# Shaping a minibinder for an isochorismatase-like protein

The surface this binder covers is a patchwork of short helical stretches and loops, mixing aromatic and other nonpolar side chains with exposed arginines. It belongs to a eukaryotic isochorismatase-like domain-containing protein. All structures and binding effects here are computed, and none has been tested experimentally.

Target sequence: MSSRFSKVKPEECILLICDIQERFRSVIYQYPSVIHAAKILLESAELFKIPVIATEQYPRALGHTVEELDPQKMKVYEKTVFSMIVPEVEKCLLEHSLRRTAIIVGIETHVCVLQTTLDLLEKGYSVHIVTDGVSSQRTMDRSTAFRRLEQAGAWLTTYESLLFQLLRSKDNPSFKQISELCKRPRPDPGLNTL

Starting binder, 84 residues: MRFDPNSPENRALKRAALQTLLDALEEVRRNADRMSPEEIRDLVDIIEWAEGLYVDAFPDSDPLPVEIRRLKRELREIADRRAS

The two are predicted to dock like this:
């Protein structure tokens, strides 16, 4: 059970990777930041034993998940609707029924991310939007989506803030590894203009 | 912002993306006899949505947008005829 100010716990989390595909590279504002945050969170999820669900929007037309995320090592679900919450993903979520905190990275913030978040909130999930790991083609669509997501009851965070919440303290066995992940050079997420 | 969606590099990526959309439409066309009208419409609709990400970088007369529009029209006509 999570509360309005409940801390994020690794055993209650599931990581959602939304449509981070090759054909979006030319159109998504600050896509390198989205990819970077997703990569850091994927590596962190392994350390925290957080399960991962990824989707691809019609990859025949939009390409497969970007190579930086090492997609052959994860289960990827194809879809032709915008929300990630399709029957195969719902089945996977039921297999992790005690994990009611969703962490979301991907694209587009105002389309697939927004609709996925609304579906999850309706199902009673606590949803955390990694702001340096989501984006849209246009900055106004992303920033407006952040407001709408907050109004709906989602939490806005950054990948570093989230990871340090999961660690809690320097005494966590993963502290050194997570700290080193957070020291990697990071692309500009473009949030300073919000 | 420093991202330039119309740089020569991004325009080249967008042209490659339009080619992939055309390839996907051609595959739907080749398989149309084995698909329901609803399946055809759904795939054409999602390809049309994806086209909107790229097409504004090119004039309407560019061969890729022209071919994409032709195939979308053909496939929708096939679906409409079978649904009647």
């Amino acid at each position: 059970m999570s509360s309005r100010f409940s801390k994020v716990k690794p055993e209650e989390c599931i990581l959602l990777i939304c449509d981070i595909q090759e054909r979006f590279r030319s159109v998504i504002y600050q896509y390198p930041s989205v990819i970077h945050a997703a990569k850091i969170l994927l590596e962190s999820a392994e350390l925290f034993k957080i399960p991962v669900i990824a989707t691809e929007q019609y990859p025949r037309a939009l390409g497969h998940t970007v190579e930086e995320l090492d997609p052959q090592k994860m289960k990827v679900y194809e879809k032709t609707v915008f929300s990630m919450i399709v029957p195969e993903v719902e089945k996977c979520l039921l297999e992790h029924s005690l994990r009611r905190t969703a962490i979301i990275v991907g694209i587009e913030t105002h389309v697939c991310v927004l609709q996925t978040t609304l579906d999850l909130l309706e199902k009673g999930y606590s949803v955390h939007i990694v702001t340096d790991g989501v984006s849209s083609q246009r900055t106004m669509d992303r920033s407006t989506a952040f407001r709408r997501l907050e109004q709906a009851g989602a939490w806005l965070t950054t990948y570093e803030s989230l990871l340090f919440q999961l660690l809690r303290s320097k005494d966590n066995p993963s502290f050194k590894q997570i700290s080193e992940l957070c020291k990697r050079p990071r692309p500009d997420p473009g949030l300073n203009t919000l | 912002m420093r991202f330039d969606p119309n740089s020569p590099e991004n325009r080249a990526l967008k042209r490659a993306a339009l080619q992939t959309l055309l390839d996907a439409l051609e595959e739907v066309r080749r398989n149309a006899d084995r698909m329901s009208p609803e399946e055809i419409r759904d795939l054409v609709d999602i390809i049309e949505w994806a086209e909107g990400l790229y097409v504004d970088a090119f004039p309407d007369s560019d061969p890729l947008p022209v071919e994409i529009r032709r195939l979308k029209r053909e496939l929708r006509e096939i679906a409409d005829r079978r649904a009647s």

The binder's helix 1 runs past target R23, S26, R60 and A61, while helix 2 covers target F24, Y58, L62 and F82. Each step edits the running best, initially this starting binder. Residues belong to the binder unless marked as the target's.

## Step 1: M1Y, N10S, A17W, E27S

In what direction, if any, would these edits move binding?

Prediction: Sharply downward. No reliable pose emerges. E27S removes the charge that pairs with target R60, and A17W adds bulk beside target R23, but neither can be singled out.

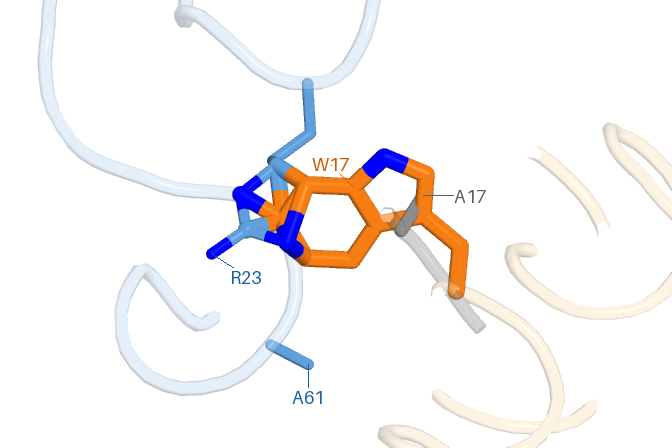
A17W near target R23 and A61, with the old side chain gray, the new one orange and target residues blue. The close-ups each come from a single predicted structure, whose polar contacts are dashed; some don't hold up in repeat predictions, and the text doesn't count them.

## Step 2: F3Y, A17W, L43I

Is binding lower or higher after these edits?

Prediction: Lower. In the opening loop, F3 rests against target residues 26–29, whereas Y3 only grazes target S26. W17 meets target R23, but neighboring helix 1 contacts disappear, suggesting that its bulk displaces the helix. I43 still touches target Y58.

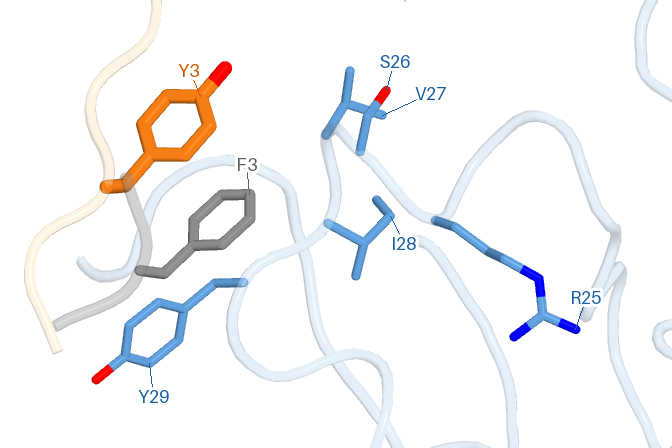
F3Y beside target S26, V27, I28 and Y29.

## Step 3: K14Y, E27Q, I46H, L53E

How does this variant bind compared with the running best?

Prediction: Far more weakly, with no dependable pose. I46 and L53 normally cover target aromatics, which polar replacements probably suit poorly. E27Q also gives up the salt bridge.

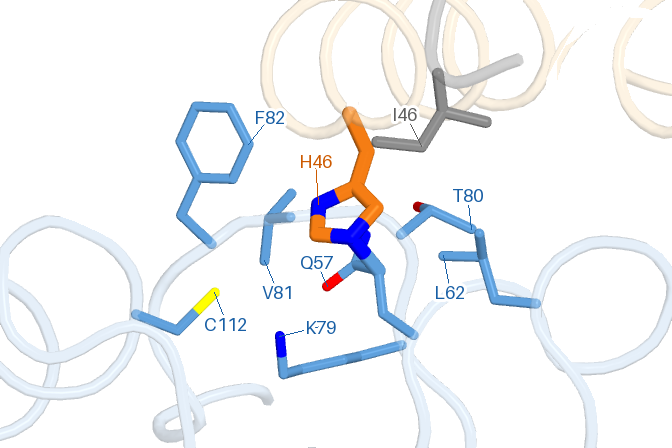
I46H among target Q57, T80 and F82.

## Step 4: F3I, N10R, I47V

Is a colleague right that this variant binds more poorly?

Prediction: No, binding is comparable. I3 leaves the target, R10 hydrogen-bonds to the backbone of target S26, and V47 stays against target Y58. The F3 contacts appear dispensable, or at least replaceable.

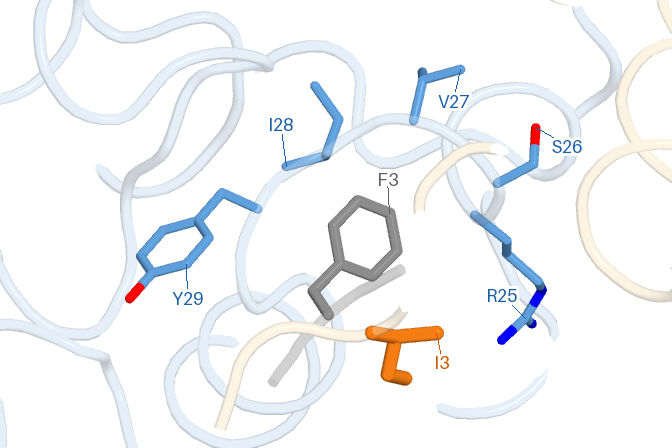
F3I near target S26, V27, I28 and Y29.

## Step 5: L21M, I46K, I47D

How would these edits change the interaction?

Prediction: They would greatly weaken it. The model finds no convincing pose. Both isoleucines lie against target Y58, and burying charges there is likely costly.

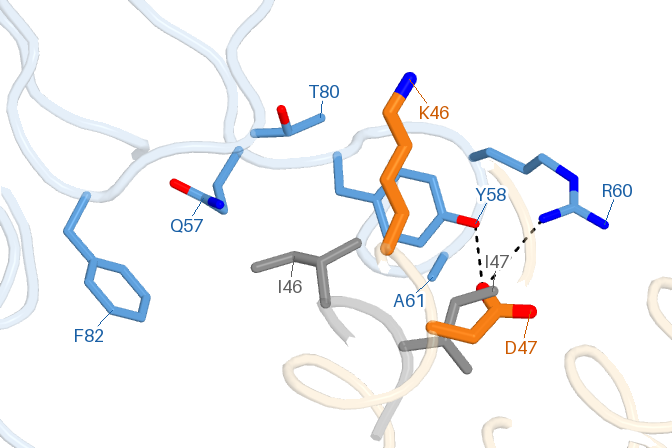
I46K and I47D near target Q57, Y58 and F82.

## Step 6: T20S

Which way, if any, would T20S move binding?

Prediction: Upward. Serine keeps threonine's hydrogen bond to target R23 but gives up packing on target A61, while A24 and E27 now press against target R60. Shedding a methyl group may let helix 1 settle closer. T20S joins the running best.

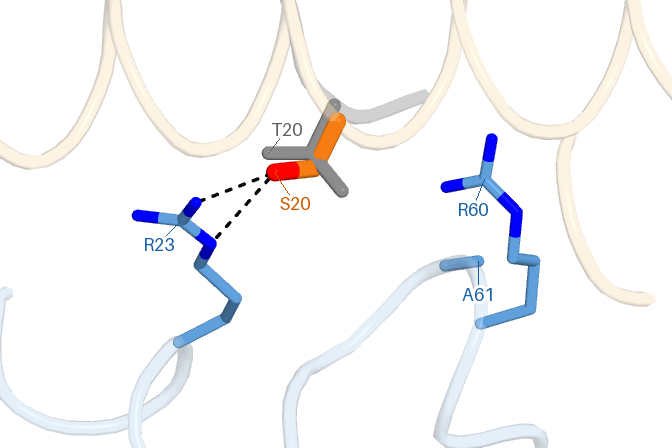
T20S beside target R23, R60 and A61.

## Step 7: A17E, S20V, L21W

Do these edits leave binding lower or higher?

Prediction: Much lower. No trustworthy pose remains. Valine cannot make serine's side-chain hydrogen bond to target R23, and tryptophan may crowd target A61.

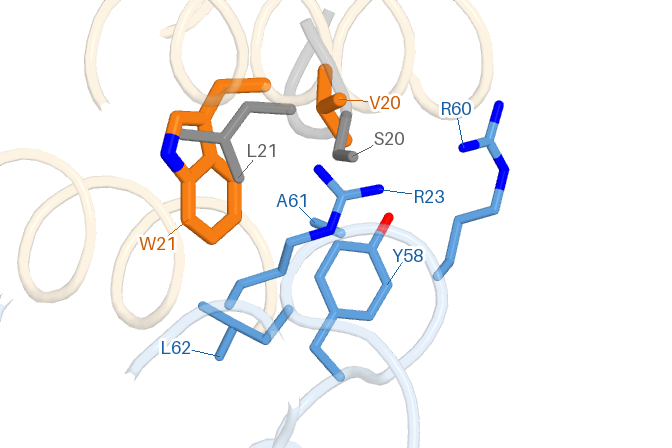
S20V and L21W near target R23, A61 and L62.

## Step 8: L53M

How does the L53M variant compare with the running best?

Prediction: It binds about as well. Flexible methionine reaches beyond target F24 to target V27 and Q137, but nearby helix 2 contacts with target F82 and L62 lapse, perhaps cancelling the gain. L53 stays.

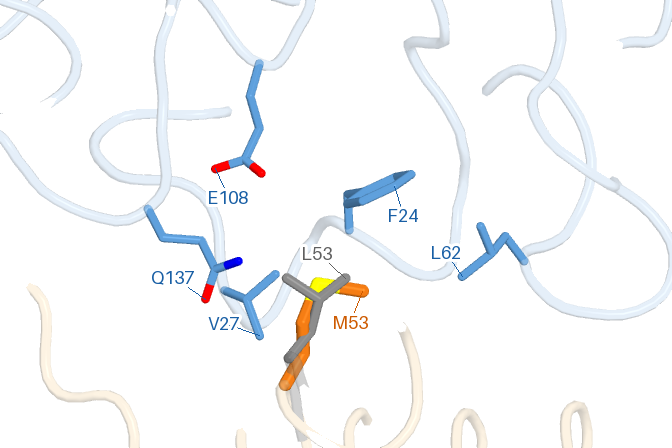
L53M among target F24, V27 and Q137.

## Step 9: L13N, S20N, E27R

Is it true that this variant binds more poorly?

Prediction: Yes, far more poorly. R27 hydrogen-bonds to the backbone of target R60, but replaces a salt bridge with adjacent positive charges, which probably repel. N20 also loses the hydrogen bond to target R23, while N13 still touches target S26.

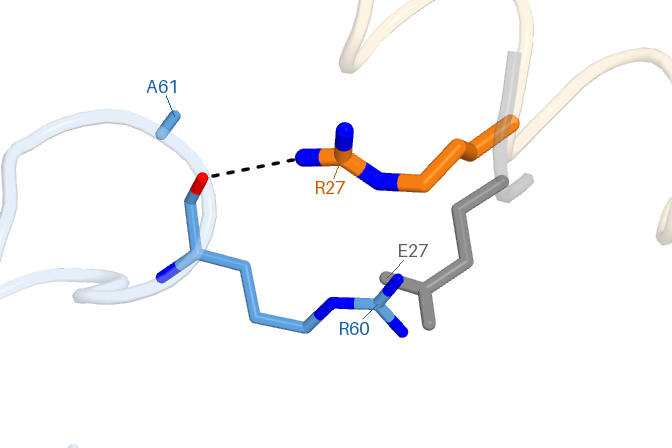
E27R beside target R60 and A61.

## Step 10: A16E, L43K, L53M

What would these edits do to the interaction?

Prediction: They would strengthen it. E16 forms a salt bridge with target R23, which alanine only brushes. K43 keeps the packing on target Y58, and M53 again extends its reach. Since L53M alone changes little, the new charge pair is a plausible contributor. All three edits carry forward.

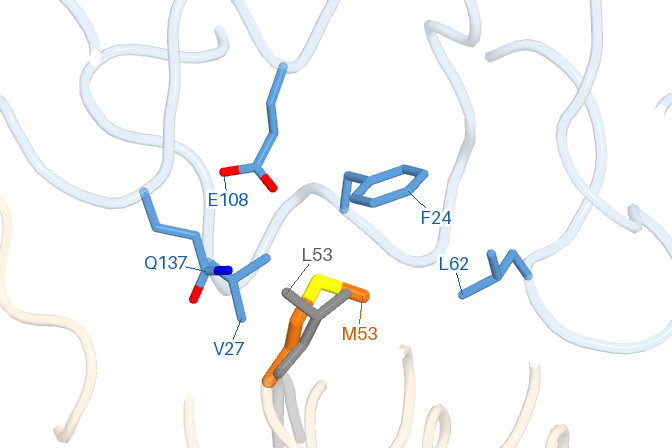
L53M near target F24, V27 and Q137.

## Step 11: P5Q, V28S, K43W, W49Y

In what direction would these edits shift binding, if at all?

Prediction: Steeply downward. Y49 hydrogen-bonds to target E108 but loses tryptophan's packing on target F82. Bulky W43 reaches target A61, while helix 1 loses packing on target R23 and R60, suggesting a disturbed fit.

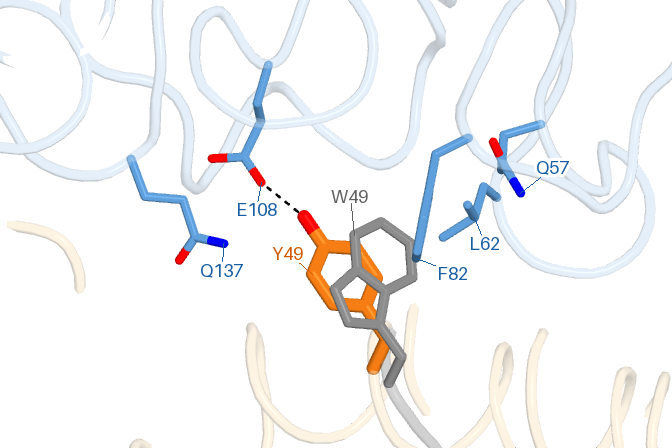
W49Y near target F82 and E108.

## Step 12: L13F, K14S, A17V, S20T

Is binding lower or higher with this set?

Prediction: Lower. F13, V17 and T20 all lean on target R23, yet that arginine loses its salt bridge to E16 and its hydrogen bond to position 20. Added bulk may obstruct these polar partners. Short S14 only skims target S26.

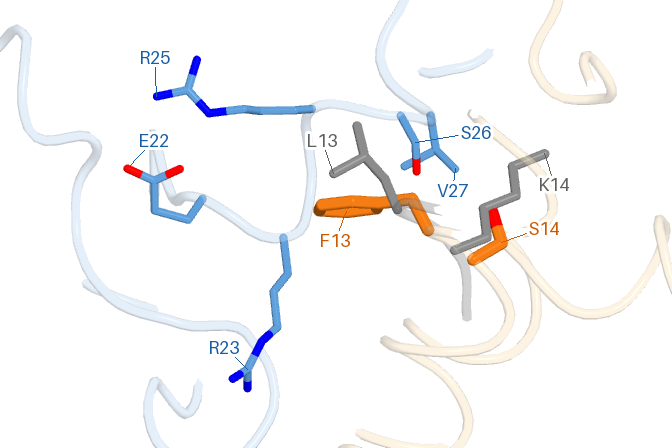
L13F and K14S near target R23, S26 and V27.

## Step 13: L21M, D45N, D60A, L64V

How does this variant bind relative to the running best?

Prediction: More tightly. M21 touches target A61 more lightly than leucine, and S20 switches its hydrogen bonding from target R23 to the backbone of target R60 and A61. The other edited positions make no lasting target contact, so the cause is unclear. All four edits carry forward.

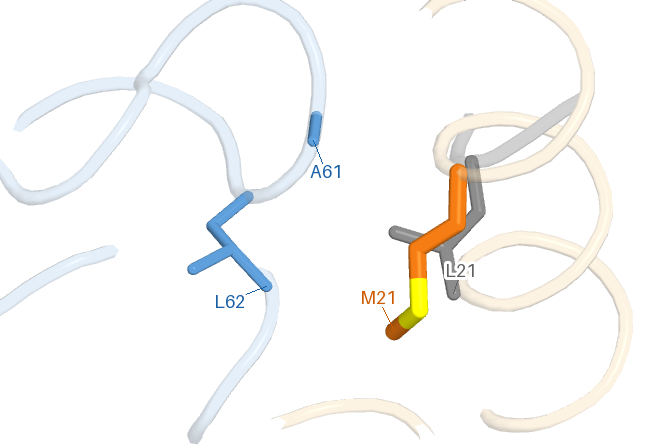
L21M beside target A61 and L62.

## Step 14: E16A, A24S, K43Q, I46L

Would a colleague be right to expect poorer binding?

Prediction: Yes, much poorer. A16 cannot pair with target R23, and L46 loses isoleucine's contacts with target Q57 and F82. S24 and Q43 trade packing for hydrogen bonds around target Y58 and R60, apparently a poor exchange.

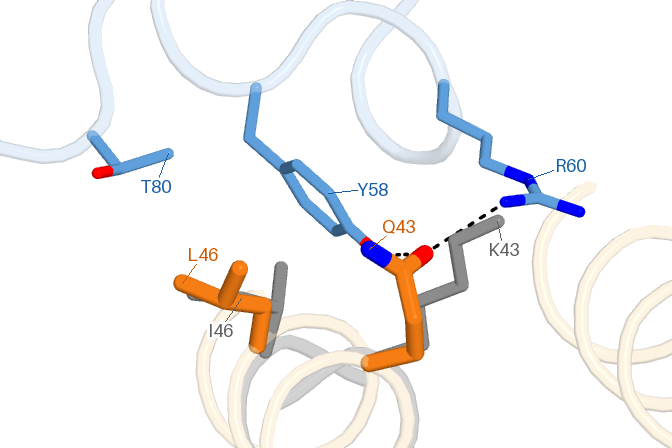
I46L and K43Q near target Y58, R60 and T80, with the old binder overlaid on the new pose.

## Step 15: D23E, V55S, D56P

How would this trio affect the interaction?

Prediction: It likely wouldn't change it. E23, like aspartate, only grazes target R60, and positions 55 and 56 in helix 2 stay off the target. The running best stands.

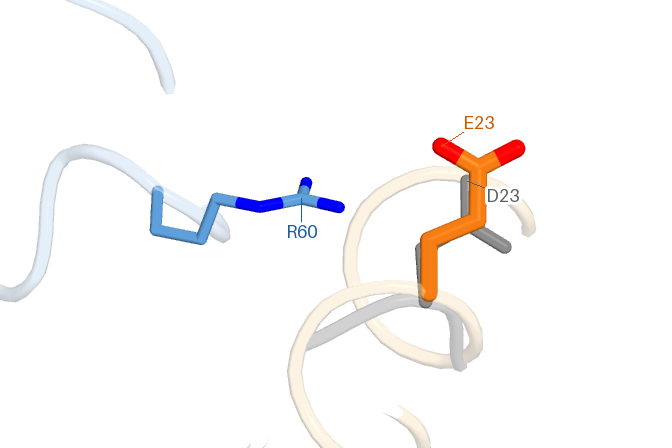
D23E near target R60.

## Step 16: D23E

Which way, if any, would D23E alone move binding?

Prediction: It stays put. The longer acid still makes no salt bridge with target R60, so proximity alone seems insufficient.

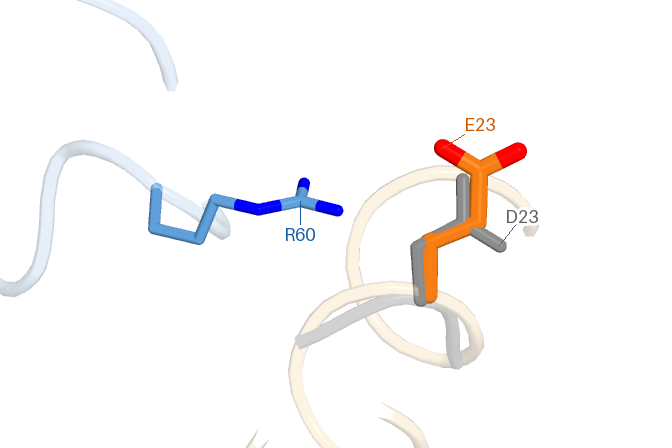
D23E and target R60.

## Step 17: N10M, A12R, D56P

Is binding lower or higher after these substitutions?

Prediction: Essentially the same. M10 settles against target S26, which asparagine only brushes, while R12 and P56 make no stable contact. Extra packing at this edge seems to offer little, and the edits are not kept.

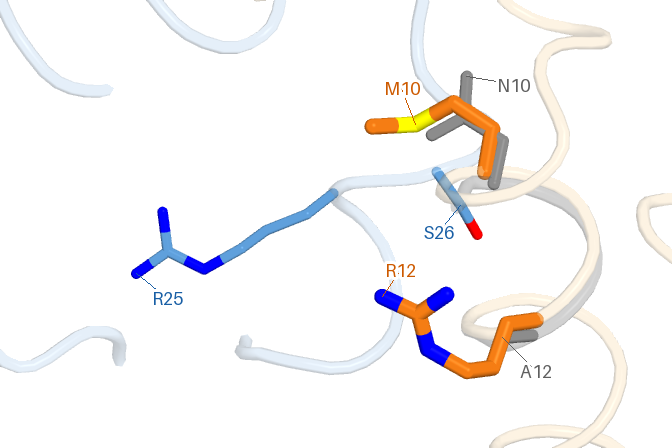
N10M and A12R near target R25 and S26.

## Step 18: A24L, V28I, A50S, Y54F

How does this variant bind against the running best's standard?

Prediction: Far more weakly. F54 lacks the hydroxyl that bonds to the backbone of target R23. L24 loses alanine's contact with target Y58, S50 puts a polar group against target L62, and the E16 salt bridge disappears. The blame may be shared.

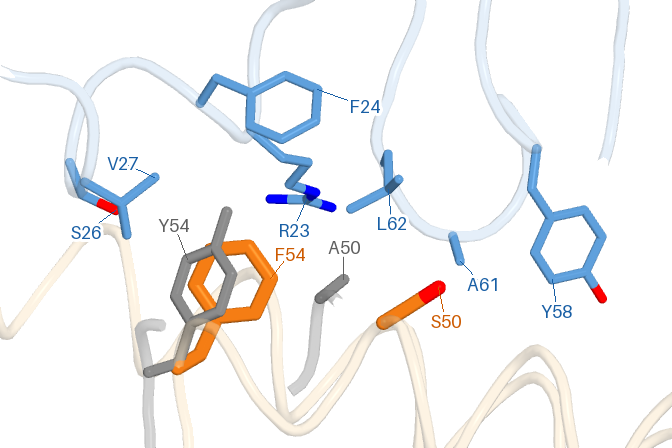
Y54F and A50S near target R23, V27 and L62.

## What this target wants

The overall best design comes from step 13 and carries A16E, T20S, L21M, L43K, D45N, L53M, D60A and L64V. It has a confidently modeled interface and is predicted to bind far better than the start.

Final sequence: MRFDPNSPENRALKREALQSMLDALEEVRRNADRMSPEEIRDKVNIIEWAEGMYVDAFPASDPVPVEIRRLKRELREIADRRAS

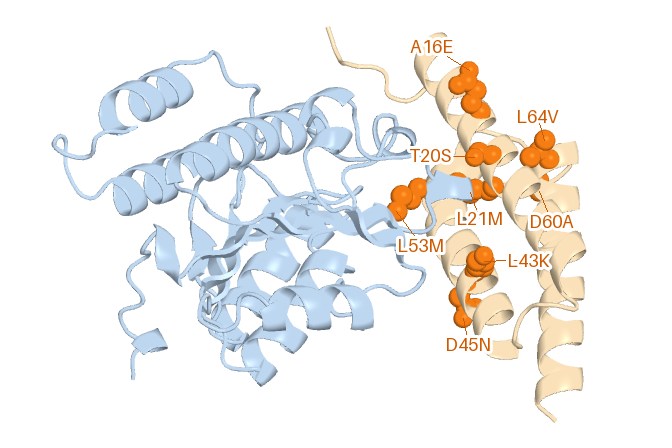
The final complex, with the target pale blue, the binder pale orange and side chains that differ from the start as orange spheres.

On helix 1, the predictions favor acids at 16 and 27, paired with target R23 and R60, and small residues between them: A17, hydrogen-bonding S20 and A24. Serine at 20 is the only gain traced to a single edit.

On helix 2, they favor nonpolar cover: I46 and I47 on target Y58, W49 on target F24 and F82, A50 on target L62, and leucine or methionine at 53. K43 packs on target Y58 and T80, and Y54 supplies a hydrogen bond to the target backbone.

Though mostly drawn from combined edits, the predictions argue against bulk at 17, 20 or 24, positive charge at 27, and polar or charged replacements at 46, 47 or 53.